# Shaping a nanobody against a glyoxalase-like protein

A tryptophan on one of the target's loops is the landmark of this site, and the starting nanobody surrounds it with framework and CDR3 side chains. The target is a glyoxalase-like domain-containing protein from Actinomycetes, and the site also includes an acidic loop and a patch of strands.

Target sequence: MATYIKSVTFDCADALVVGRFWAAALGGELEEDSTSDKSFVEAPGWGGPNLWFQRVPESKTTKLRMHFDLRAPDGVAAEVKRLEALGATVADNQREDDQREDDQGELVVMRDPEGNEFCVEL

Starting nanobody: EVQLVESGGGVVQPGRSLRLSCAASGFTFSGRGMHWVRQAPGKGLEWIGNIWSSGSTYYNPSLKSLVTISRDDSTNTLYLQMNSLRAEDTAIYYCARLSGLSDDPEHWYWGKGTLVTVSS

Backbone model:
Amino acid sequence: MATYIKSVTFDCADALVVGRFWAAALGGELEEDSTSDKSFVEAPGWGGPNLWFQRVPESKTTKLRMHFDLRAPDGVAAEVKRLEALGATVADNQREDDQREDDQGELVVMRDPEGNEFCVEL
Amino acid sequence: EVQLVESGGGVVQPGRSLRLSCAASGFTFSGRGMHWVRQAPGKGLEWIGNIWSSGSTYYNPSLKSLVTISRDDSTNTLYLQMNSLRAEDTAIYYCARLSGLSDDPEHWYWGKGTLVTVSS
């Protein structure tokens, strides 16, 4: 059996802020022992991938070189509104967004509360 | 010390229902997500479902219509309701909890299990 992805780790400024966001966004649970320095989101189901967040002193200065693509089975527009209510923002296509079709409802580029980019699509 | 103790197993006829209990101690039960897992004879572990501290549930799609997980935080008890039992539901049933900063199942807290035998 080959290796497999057990979890994905993010560097962050506040592990509770991003941990709470991603737990709510993905229907997971933020581990009770999580702190602003290190947090863990248990994915729903069994088998992951789970998320770790660890605080680092350096800031994010450029866009991520890896991002999640999230399924929105009940519709992209509704999911975008739900994620905005949790603290995400829609990316500004006029400045840094290379994905022009995300403004047209089939794929939307968003940022989590710390500016980490991800995509929402069917 | 974290302890999980399952009960309610036994011999039951096909088509009947059964409710299993898991008594938890040694940790703040109301703050933790909990899982039910089973192992049929000669088979690997099969995840049944989980329940978050909020009460939200998520189920193995193959079992979703047959099981219900609930919790009573006032008595530190996790429940598994199983309906329309079949011979293939014969298994040892475990409750389990993630062990803090380890997402490897071998490092989780597990009960000793309760045997359910579905037989005519």
């Amino acid at each position: 059996m080959a290796t497999y992805i057990k979890s994905v780790t993010f560097d962050c400024a506040d592990a509770l802020v991003v941990g709470r966001f991603w737990a709510a966004a993905l229907g997971g649970e933020l581990e009770e022992d999580s702190t602003s320095d290190k947090s863990f989101v248990e994915a729903p189901g069994w088998g992951g991938p789970n998320l770790w967040f660890q605080r680092v002193p350096e800031s994010k200065t450029t866009k991520l070189r890896m991002h999640f693509d999230l399924r929105a089975p009940d519709g992209v527009a509704a999911e975008v509104k739900r994620l905005e209510a949790l603290g995400a923002t829609v990316a500004d296509n006029q400045r840094e967004d290379d994905q022009r079709e995300d403004d047209q409802g089939e794929l939307v580029v968003m940022r989590d509360p710390e500016g980490n980019e991800f995509c929402v699509e069917l | 010390e974290v302890q999980l103790v399952e009960s309610g197993g036994g011999v039951v006829q096909p088509g009947r229902s059964l409710r299993l209990s898991c008594a938890a101690s040694g940790f703040t039960f109301s703050g933790r997500g909990m899982h039910w897992v089973r192992q049929a004879p000669g088979k690997g572990l099969e995840w049944i479902g989980n329940i978050w501290s909020s009460g939200s549930t998520y189920y193995n799609p193959s079992l979703k219509s047959l099981v219900t997980i609930s919790r009573d935080d006032s008595t530190n008890t996790l429940y598994l309701q199983m309906n329309s039992l079949r011979a293939e539901d014969t298994a040892i049933y475990y409750c389990a909890r993630l062990s803090g900063l380890s997402d490897d199942p071998e490092h989780w807290y597990w009960g000793k299990g309760t045997l359910v035998t579905v037989s005519s």

All structures and binding changes here come from computational prediction, with nothing measured in a laboratory. Numbering runs sequentially along each chain and follows no antibody scheme. Every substitution is in the binder, and each candidate is built on and compared with the running best, initially the starting nanobody.

## The acidic loop and its surroundings

Q: Binder Arg32 forms salt bridges with target Glu31, Glu32 and Asp33, while binder Ser53 hydrogen-bonds to target Glu29. What does R32Y+S53L do?

A: Predicted affinity decreases sharply, and no reliable binding pose emerges. Removing both a positive charge and a hydroxyl probably suits this acidic loop poorly.

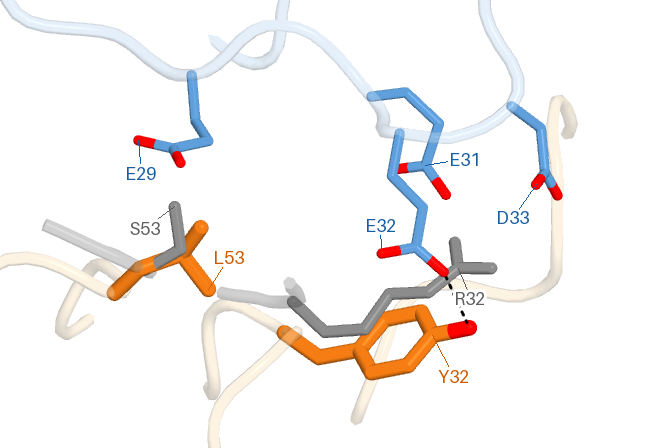
R32Y+S53L beside target Glu29, Glu31, Glu32 and Asp33, with old side chains gray, new ones orange and target residues blue. Throughout, dashed lines are the polar contacts of just the one model drawn; the text follows the consensus of the predictions, so the two can differ.

Q: Binder Trp52 hydrogen-bonds to the target's Gly27 backbone and covers its Gly28, Glu29 and Glu42 through Pro44. Binder Asp103 pairs with target Lys6 and contacts target Phe40 and Asn50. How does W52K+D103N fare?

A: It is predicted to be very damaging, leaving the binder's placement uncertain. Losing the broad ring, the salt bridge or both could be responsible.

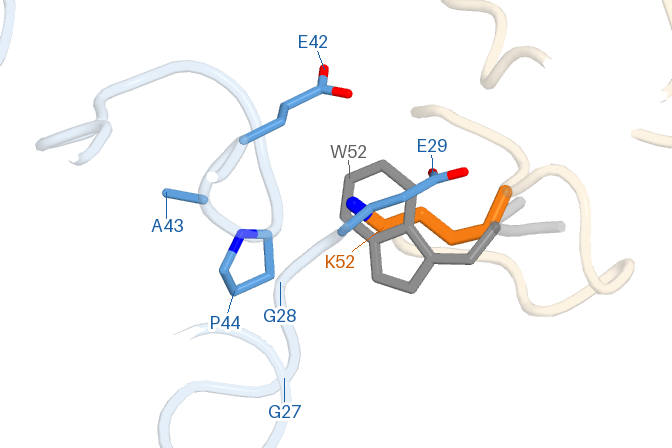
W52K with target Gly27 through Glu29 and Glu42 through Pro44.

Q: In CDR3, Gly100 grazes target Glu31 and Asp33, and Leu101 rests against target Trp52. What follows from G100D+L101R?

A: The pair is expected to reduce affinity. There is no dependable pose to inspect, but acid near an acidic loop and charge at a hydrophobic contact are both plausible costs.

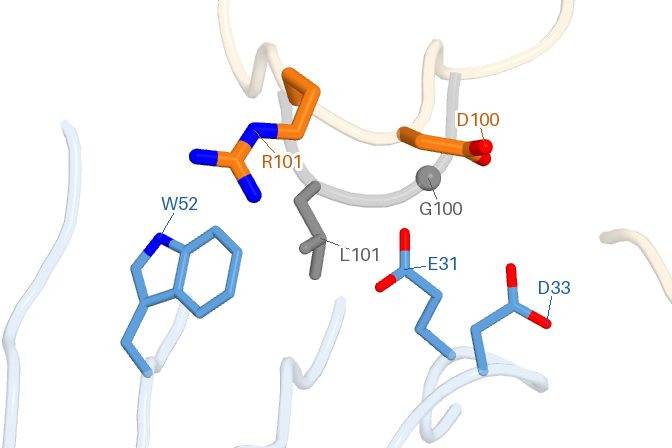
G100D+L101R with target Glu31, Asp33 and Trp52.

Q: Ser102 in CDR3 has no lasting contact with the target. Does S102E matter?

A: Predicted affinity increases, and this becomes the running best. Glu102 has no steady partner either, so the effect may be indirect. Binder Asn50 gains a hydrogen bond to the target's Gly45 backbone, and binder Arg32 and Leu101 settle against target Glu31 and Asp33, respectively. Salt bridges to target Glu32 and Lys6 disappear.

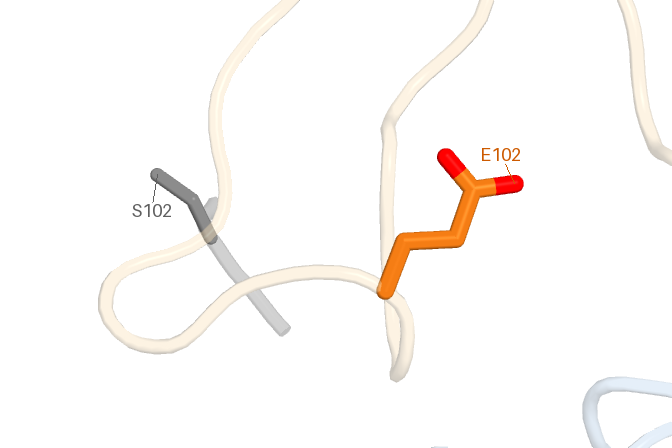
S102E, with the old binder laid onto the new pose and no target residue near enough to draw.

Q: Binder Arg32 now pairs with target Glu31 and Asp33, binder Asn50 bonds to target Gly45, and binder Trp108 leans on the landmark, target Trp46. What about R32H+N50F+W108N?

A: This candidate badly underperforms in silico and cannot be placed with confidence. Charge pairing, hydrogen bonding and aromatic packing are all at risk, and their shares cannot be separated.

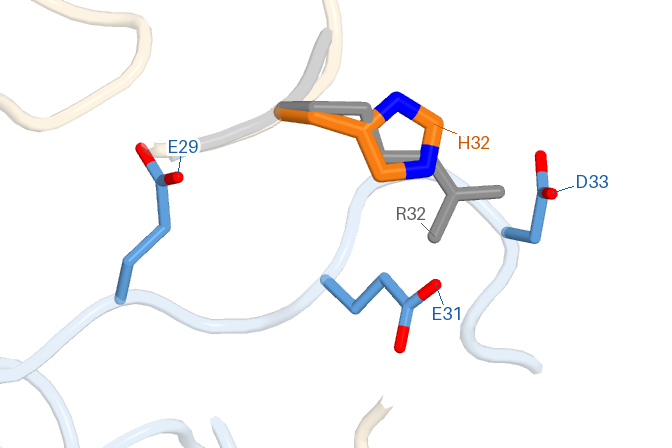
R32H laid onto the earlier pose, with target Glu29, Glu31 and Asp33.

## CDR2 against the target's loops

Q: Binder Trp52 still spans the target loops carrying Gly28 and Pro44, while Asp104 in CDR3 only brushes target Lys38. What is the effect of W52F+D104Q?

A: It is expected to enhance affinity, and both substitutions join the running best. Phe52 gives up target Gly27 and Ala43 but keeps the remaining packing, and Gln104 finds no stable partner. Binder Gly100 gains a backbone hydrogen bond to target Glu31, and binder Glu106 bonds to target Ser7 and Asn50. A better seated CDR3 may explain the gain, though neither substitution can claim it alone.

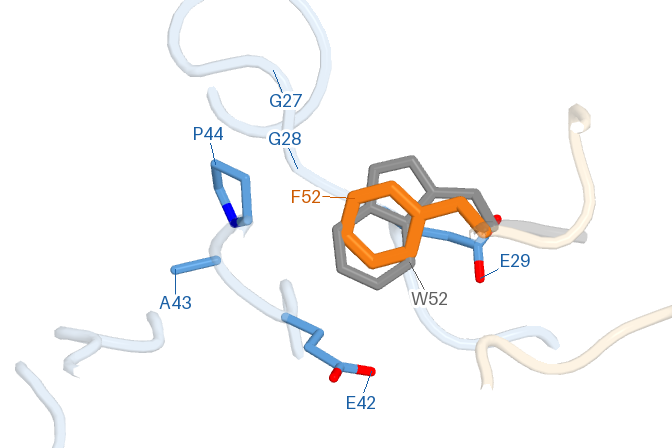
W52F with target Gly27 through Glu29 and Glu42 through Pro44.

Q: Binder Phe52 lies against target Gly28, Glu29, Glu42 and Pro44, and binder Glu102 just reaches target Glu31. How does F52H+E102H compare?

A: Predicted affinity decreases steeply. His102 hydrogen-bonds to target Asp33, but His52 loses target Glu42 and Pro44, and CDR2's bonds to the target backbone at Gly27 and Gly45 vanish. A smaller, more polar ring may support this region poorly.

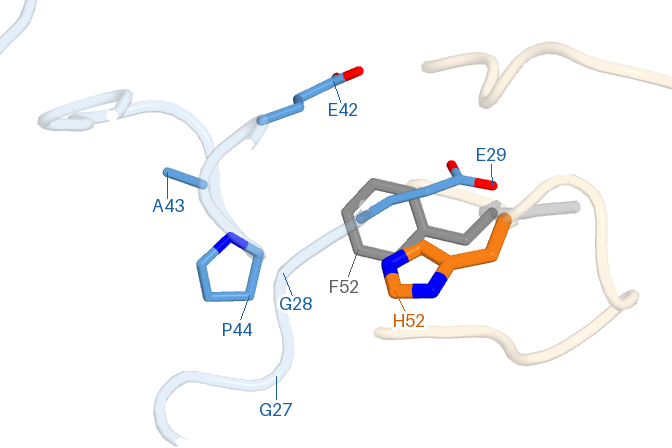
F52H with target Gly27 through Glu29 and Glu42 through Pro44.

## CDR3 against the strands

Q: Binder Leu98 contacts target Phe40 and Glu42. Binder Glu106 forms a salt bridge with the target's Lys6, hydrogen-bonds to its Ser7, Asn50 and Trp52, and touches its Phe40. What happens with L98V+E106L?

A: The combination is expected to hurt greatly. Val98 keeps the same partners, whereas Leu106 disengages, and binder Tyr58 loses its bond to target Gly27. The missing carboxylate is the likelier cause, since a leucine side chain cannot form those polar bonds.

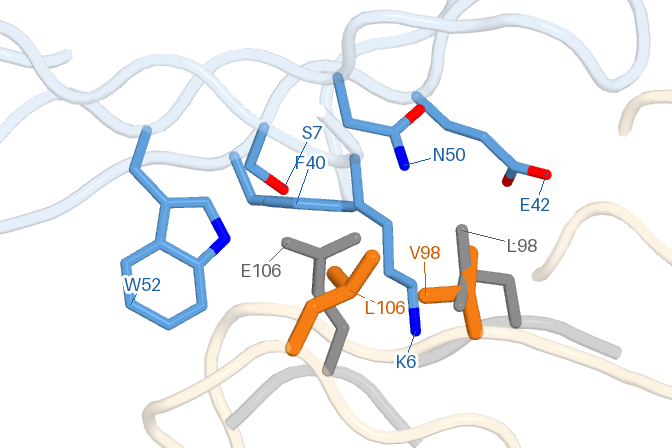
L98V+E106L with target Lys6, Ser7, Phe40, Glu42, Asn50 and Trp52.

Q: Ser54 in CDR2 skims target Glu29, and binder Gln104 has no regular partner. What does S54G+Q104D bring?

A: It brings a large decrease in predicted affinity, although both new residues make only glancing contact. Target Lys6 switches its salt bridge from binder Glu106 to Asp103, while binder Gly100 and Leu101 lose target Glu31 and Phe40, respectively. This CDR3 rearrangement may be the cost, or glycine may loosen CDR2.

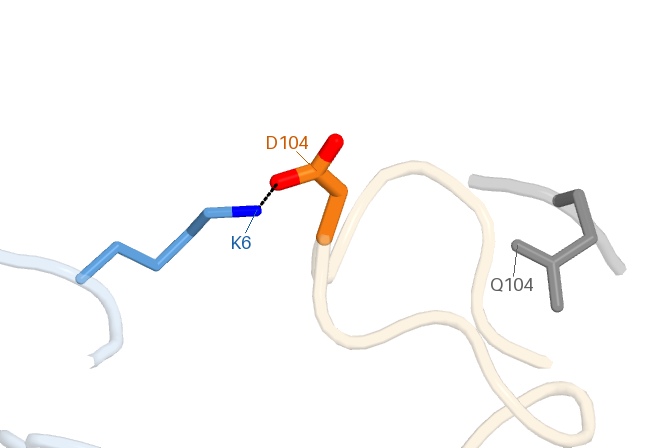
Q104D near target Lys6, with the old binder laid onto the new pose.

Q: Binder Gly100 hydrogen-bonds to target Glu31 through its backbone. What does adding a side chain with G100E do?

A: It is predicted to be damaging. Glu100 keeps that bond, pairs with target Lys6 and meets target Phe40 and Trp52. However, binder Glu106 loses target Ser7, Phe40 and Asn50, suggesting that the glutamates compete for one patch.

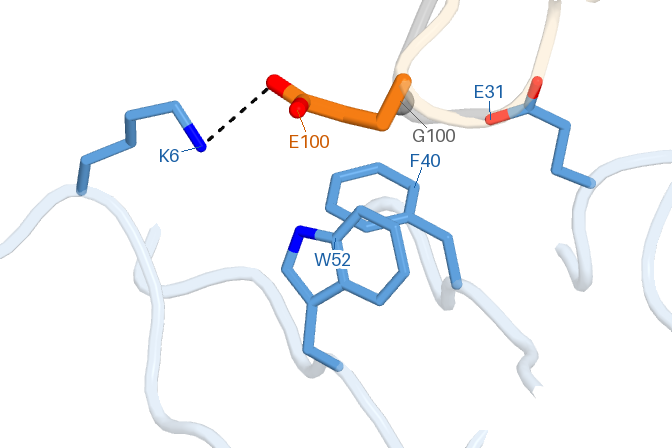
G100E with target Lys6, Glu31, Phe40 and Trp52.

Q: Binder Leu101 makes a backbone hydrogen bond to target Glu31 and nestles among target Asp33, Ser34, Lys38, Ser39, Phe40 and Trp52. How does L101I fare?

A: It is predicted to be tolerated, with no clear change, so the running best keeps leucine. Isoleucine reaches the same partners, probably because it is similarly sized and aliphatic, while a few backbone hydrogen bonds shift elsewhere.

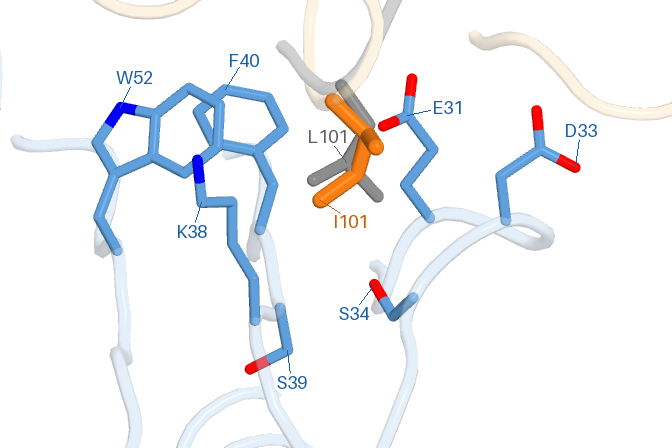
L101I with target Glu31, Asp33, Ser34, Lys38 through Phe40 and Trp52.

Q: Tyr58 in CDR2 bonds to the target's Gly27 backbone and rests on its Pro44. With binder Leu101 still between the acidic loop and the strands, what comes of Y58W+L101Y?

A: It underperforms in silico by a wide margin. Trp58 touches the same residues without the hydrogen bond, and Tyr101 retains only target Trp52. Tyrosine may be too bulky for leucine's niche, though either substitution could contribute.

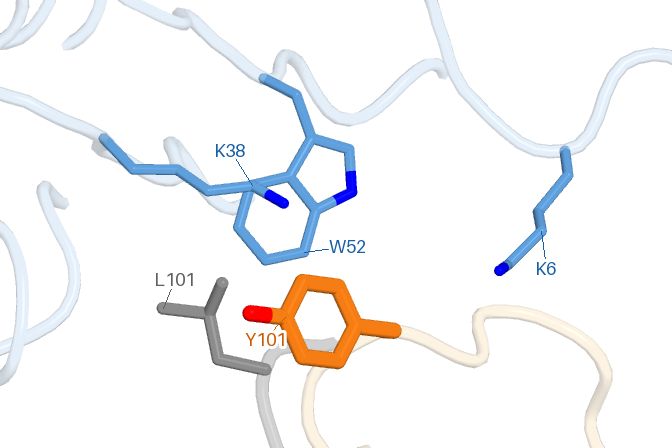
L101Y with target Lys6, Lys38 and Trp52, the old binder laid onto the new pose.

## Across the CDR2 and CDR3 contacts

Q: Binder Ser53 hydrogen-bonds to target Glu29 through both backbone and side chain. Does S53N change anything?

A: Predicted affinity is essentially unchanged, and serine stays. Asn53 keeps the backbone bond and replaces the side-chain bond with packing, apparently an even trade.

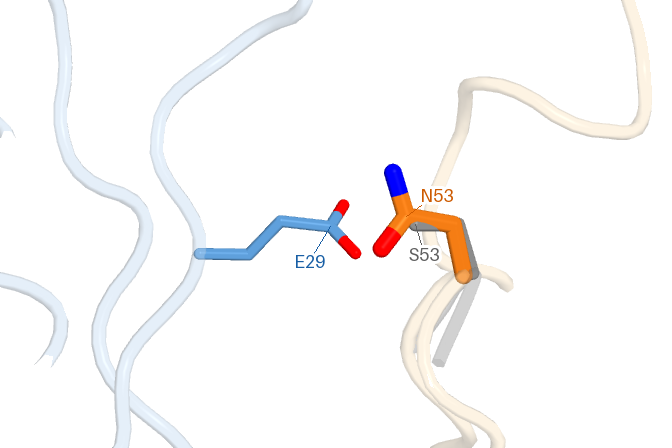
S53N with target Glu29.

Q: Ser56 in CDR2 and Gln104 and Pro105 in CDR3 all lack persistent target contacts. What results from S56T+Q104D+P105R?

A: The set is predicted to be advantageous and is carried into the running best. Asp104 forms a salt bridge with target Lys38, Arg105 grazes target Trp52, and Thr56 stays unengaged. The bridge may outweigh binder Leu101 losing target Trp52 and binder Glu102 approaching the like-charged target Glu31. Because Q104D also appeared in a poor candidate with S54G, the accompanying substitutions seem to matter.

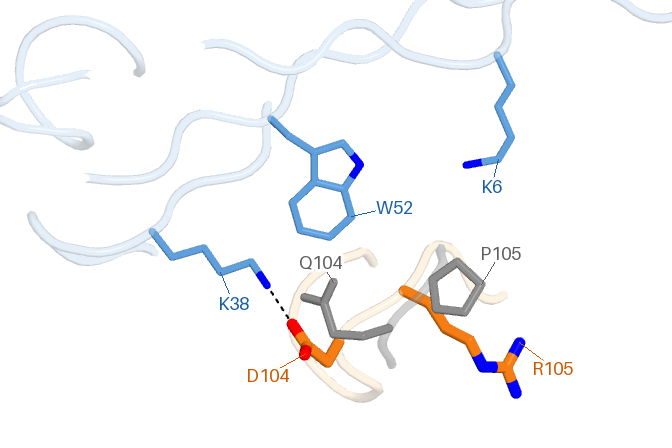
Q104D+P105R with target Lys6, Lys38 and Trp52.

Q: Binder Phe52 covers target Gly28, Glu29, Glu42 and Pro44, next to binder Ser53 on Glu29. How does F52V+S53H do?

A: It is expected to reduce affinity. His53 preserves the hydrogen bonding, but Val52 reaches only target Glu29, so valine is probably too short to span both loops.

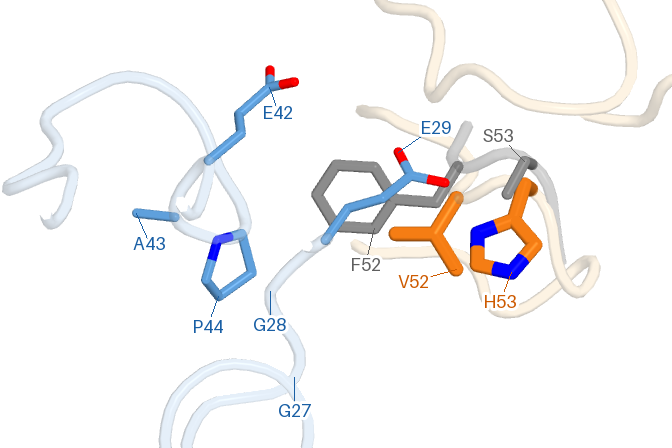
F52V+S53H with target Gly27 through Glu29 and Glu42 through Pro44.

Q: Binder Glu106 still engages target Lys6, Ser7, Phe40, Asn50 and Trp52. What is the effect of E106S?

A: Predicted affinity decreases. Ser106 manages only a hydrogen bond to target Lys6, and binder Leu101 loses its backbone bond to target Glu31. This isolated substitution suggests that glutamate's reach and charge matter beyond mere polarity.

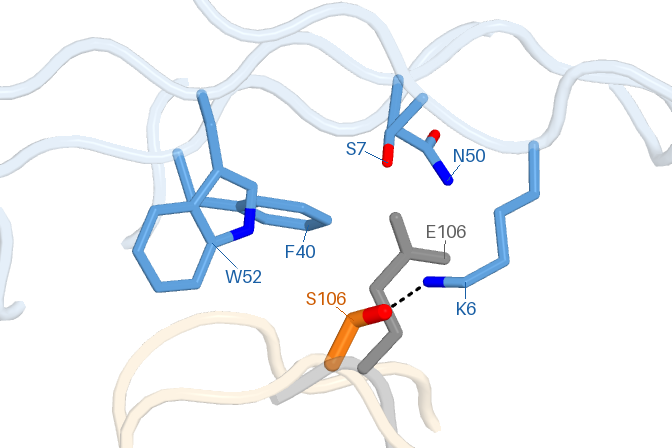
E106S with target Lys6, Ser7, Phe40, Asn50 and Trp52.

Q: Gly31 in CDR1 lightly touches target Glu29 and Glu32, binder Ser54 skims that same Glu29, and binder Leu98 sits on target Phe40 and Glu42. What about G31T+S54G+L98G?

A: It is expected to hurt severely. Thr31 gains a hydrogen bond to target Glu32 and Gly54 remains marginal, but Gly98 loses contact, and hydrogen bonds to target Glu31 and Gly45 disappear elsewhere. A gap left by leucine and extra loop flexibility are plausible causes.

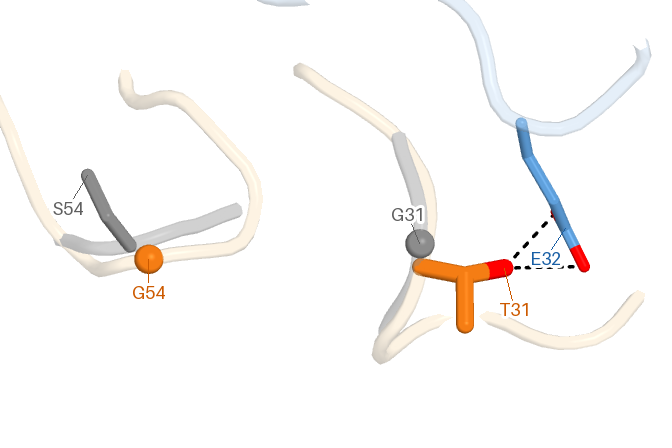
G31T+S54G with target Glu32.

## The whole interface

The best design overall is the candidate made with S56T+Q104D+P105R. It differs from the start by W52F+S56T+S102E+P105R, position 104 having returned to aspartate. It far outperforms the start in silico, and its interface is modelled with confidence.

Final nanobody: EVQLVESGGGVVQPGRSLRLSCAASGFTFSGRGMHWVRQAPGKGLEWIGNIFSSGTTYYNPSLKSLVTISRDDSTNTLYLQMNSLRAEDTAIYYCARLSGLEDDREHWYWGKGTLVTVSS

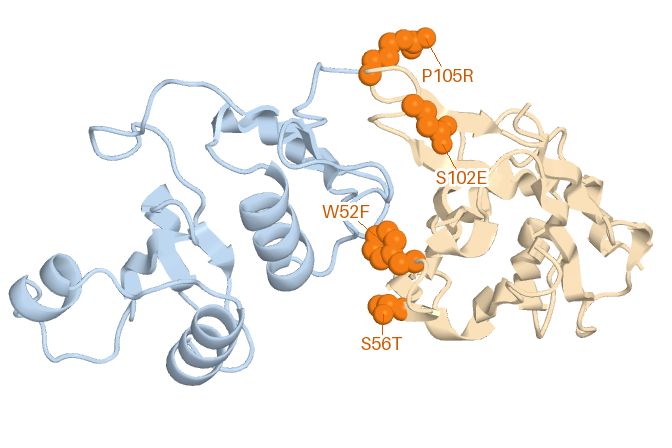
The final complex, with the target pale blue, the binder pale orange and side chains that differ from the start as orange spheres.

Along the target's loops, the predictions favor a broad hydrophobic ring at binder position 52, with phenylalanine in the best design. They also favor keeping binder Arg32 opposite target Glu31, a hydrogen-bonding serine or asparagine at 53 opposite target Glu29, and binder Asn50 and Tyr58 on the target backbone. Binder Val37, Trp47, Trp108 and Trp110 enclose target Trp46. Most of these positions were changed only in combination or never, so their individual roles are inferred.

Along the strands, the predictions favor glutamate at binder position 106, leucine or isoleucine at 101, and retaining Leu98 over target Phe40. Binder Asp104 can pair with target Lys38, and binder Glu102 is expected to help for reasons the contacts leave unclear. They disfavor small or polar replacements at binder position 52, loss of the carboxylate at 106 and a competing acid at 100. On less direct evidence, they also argue against tyrosine or arginine at 101 and glycine at 54 or 98.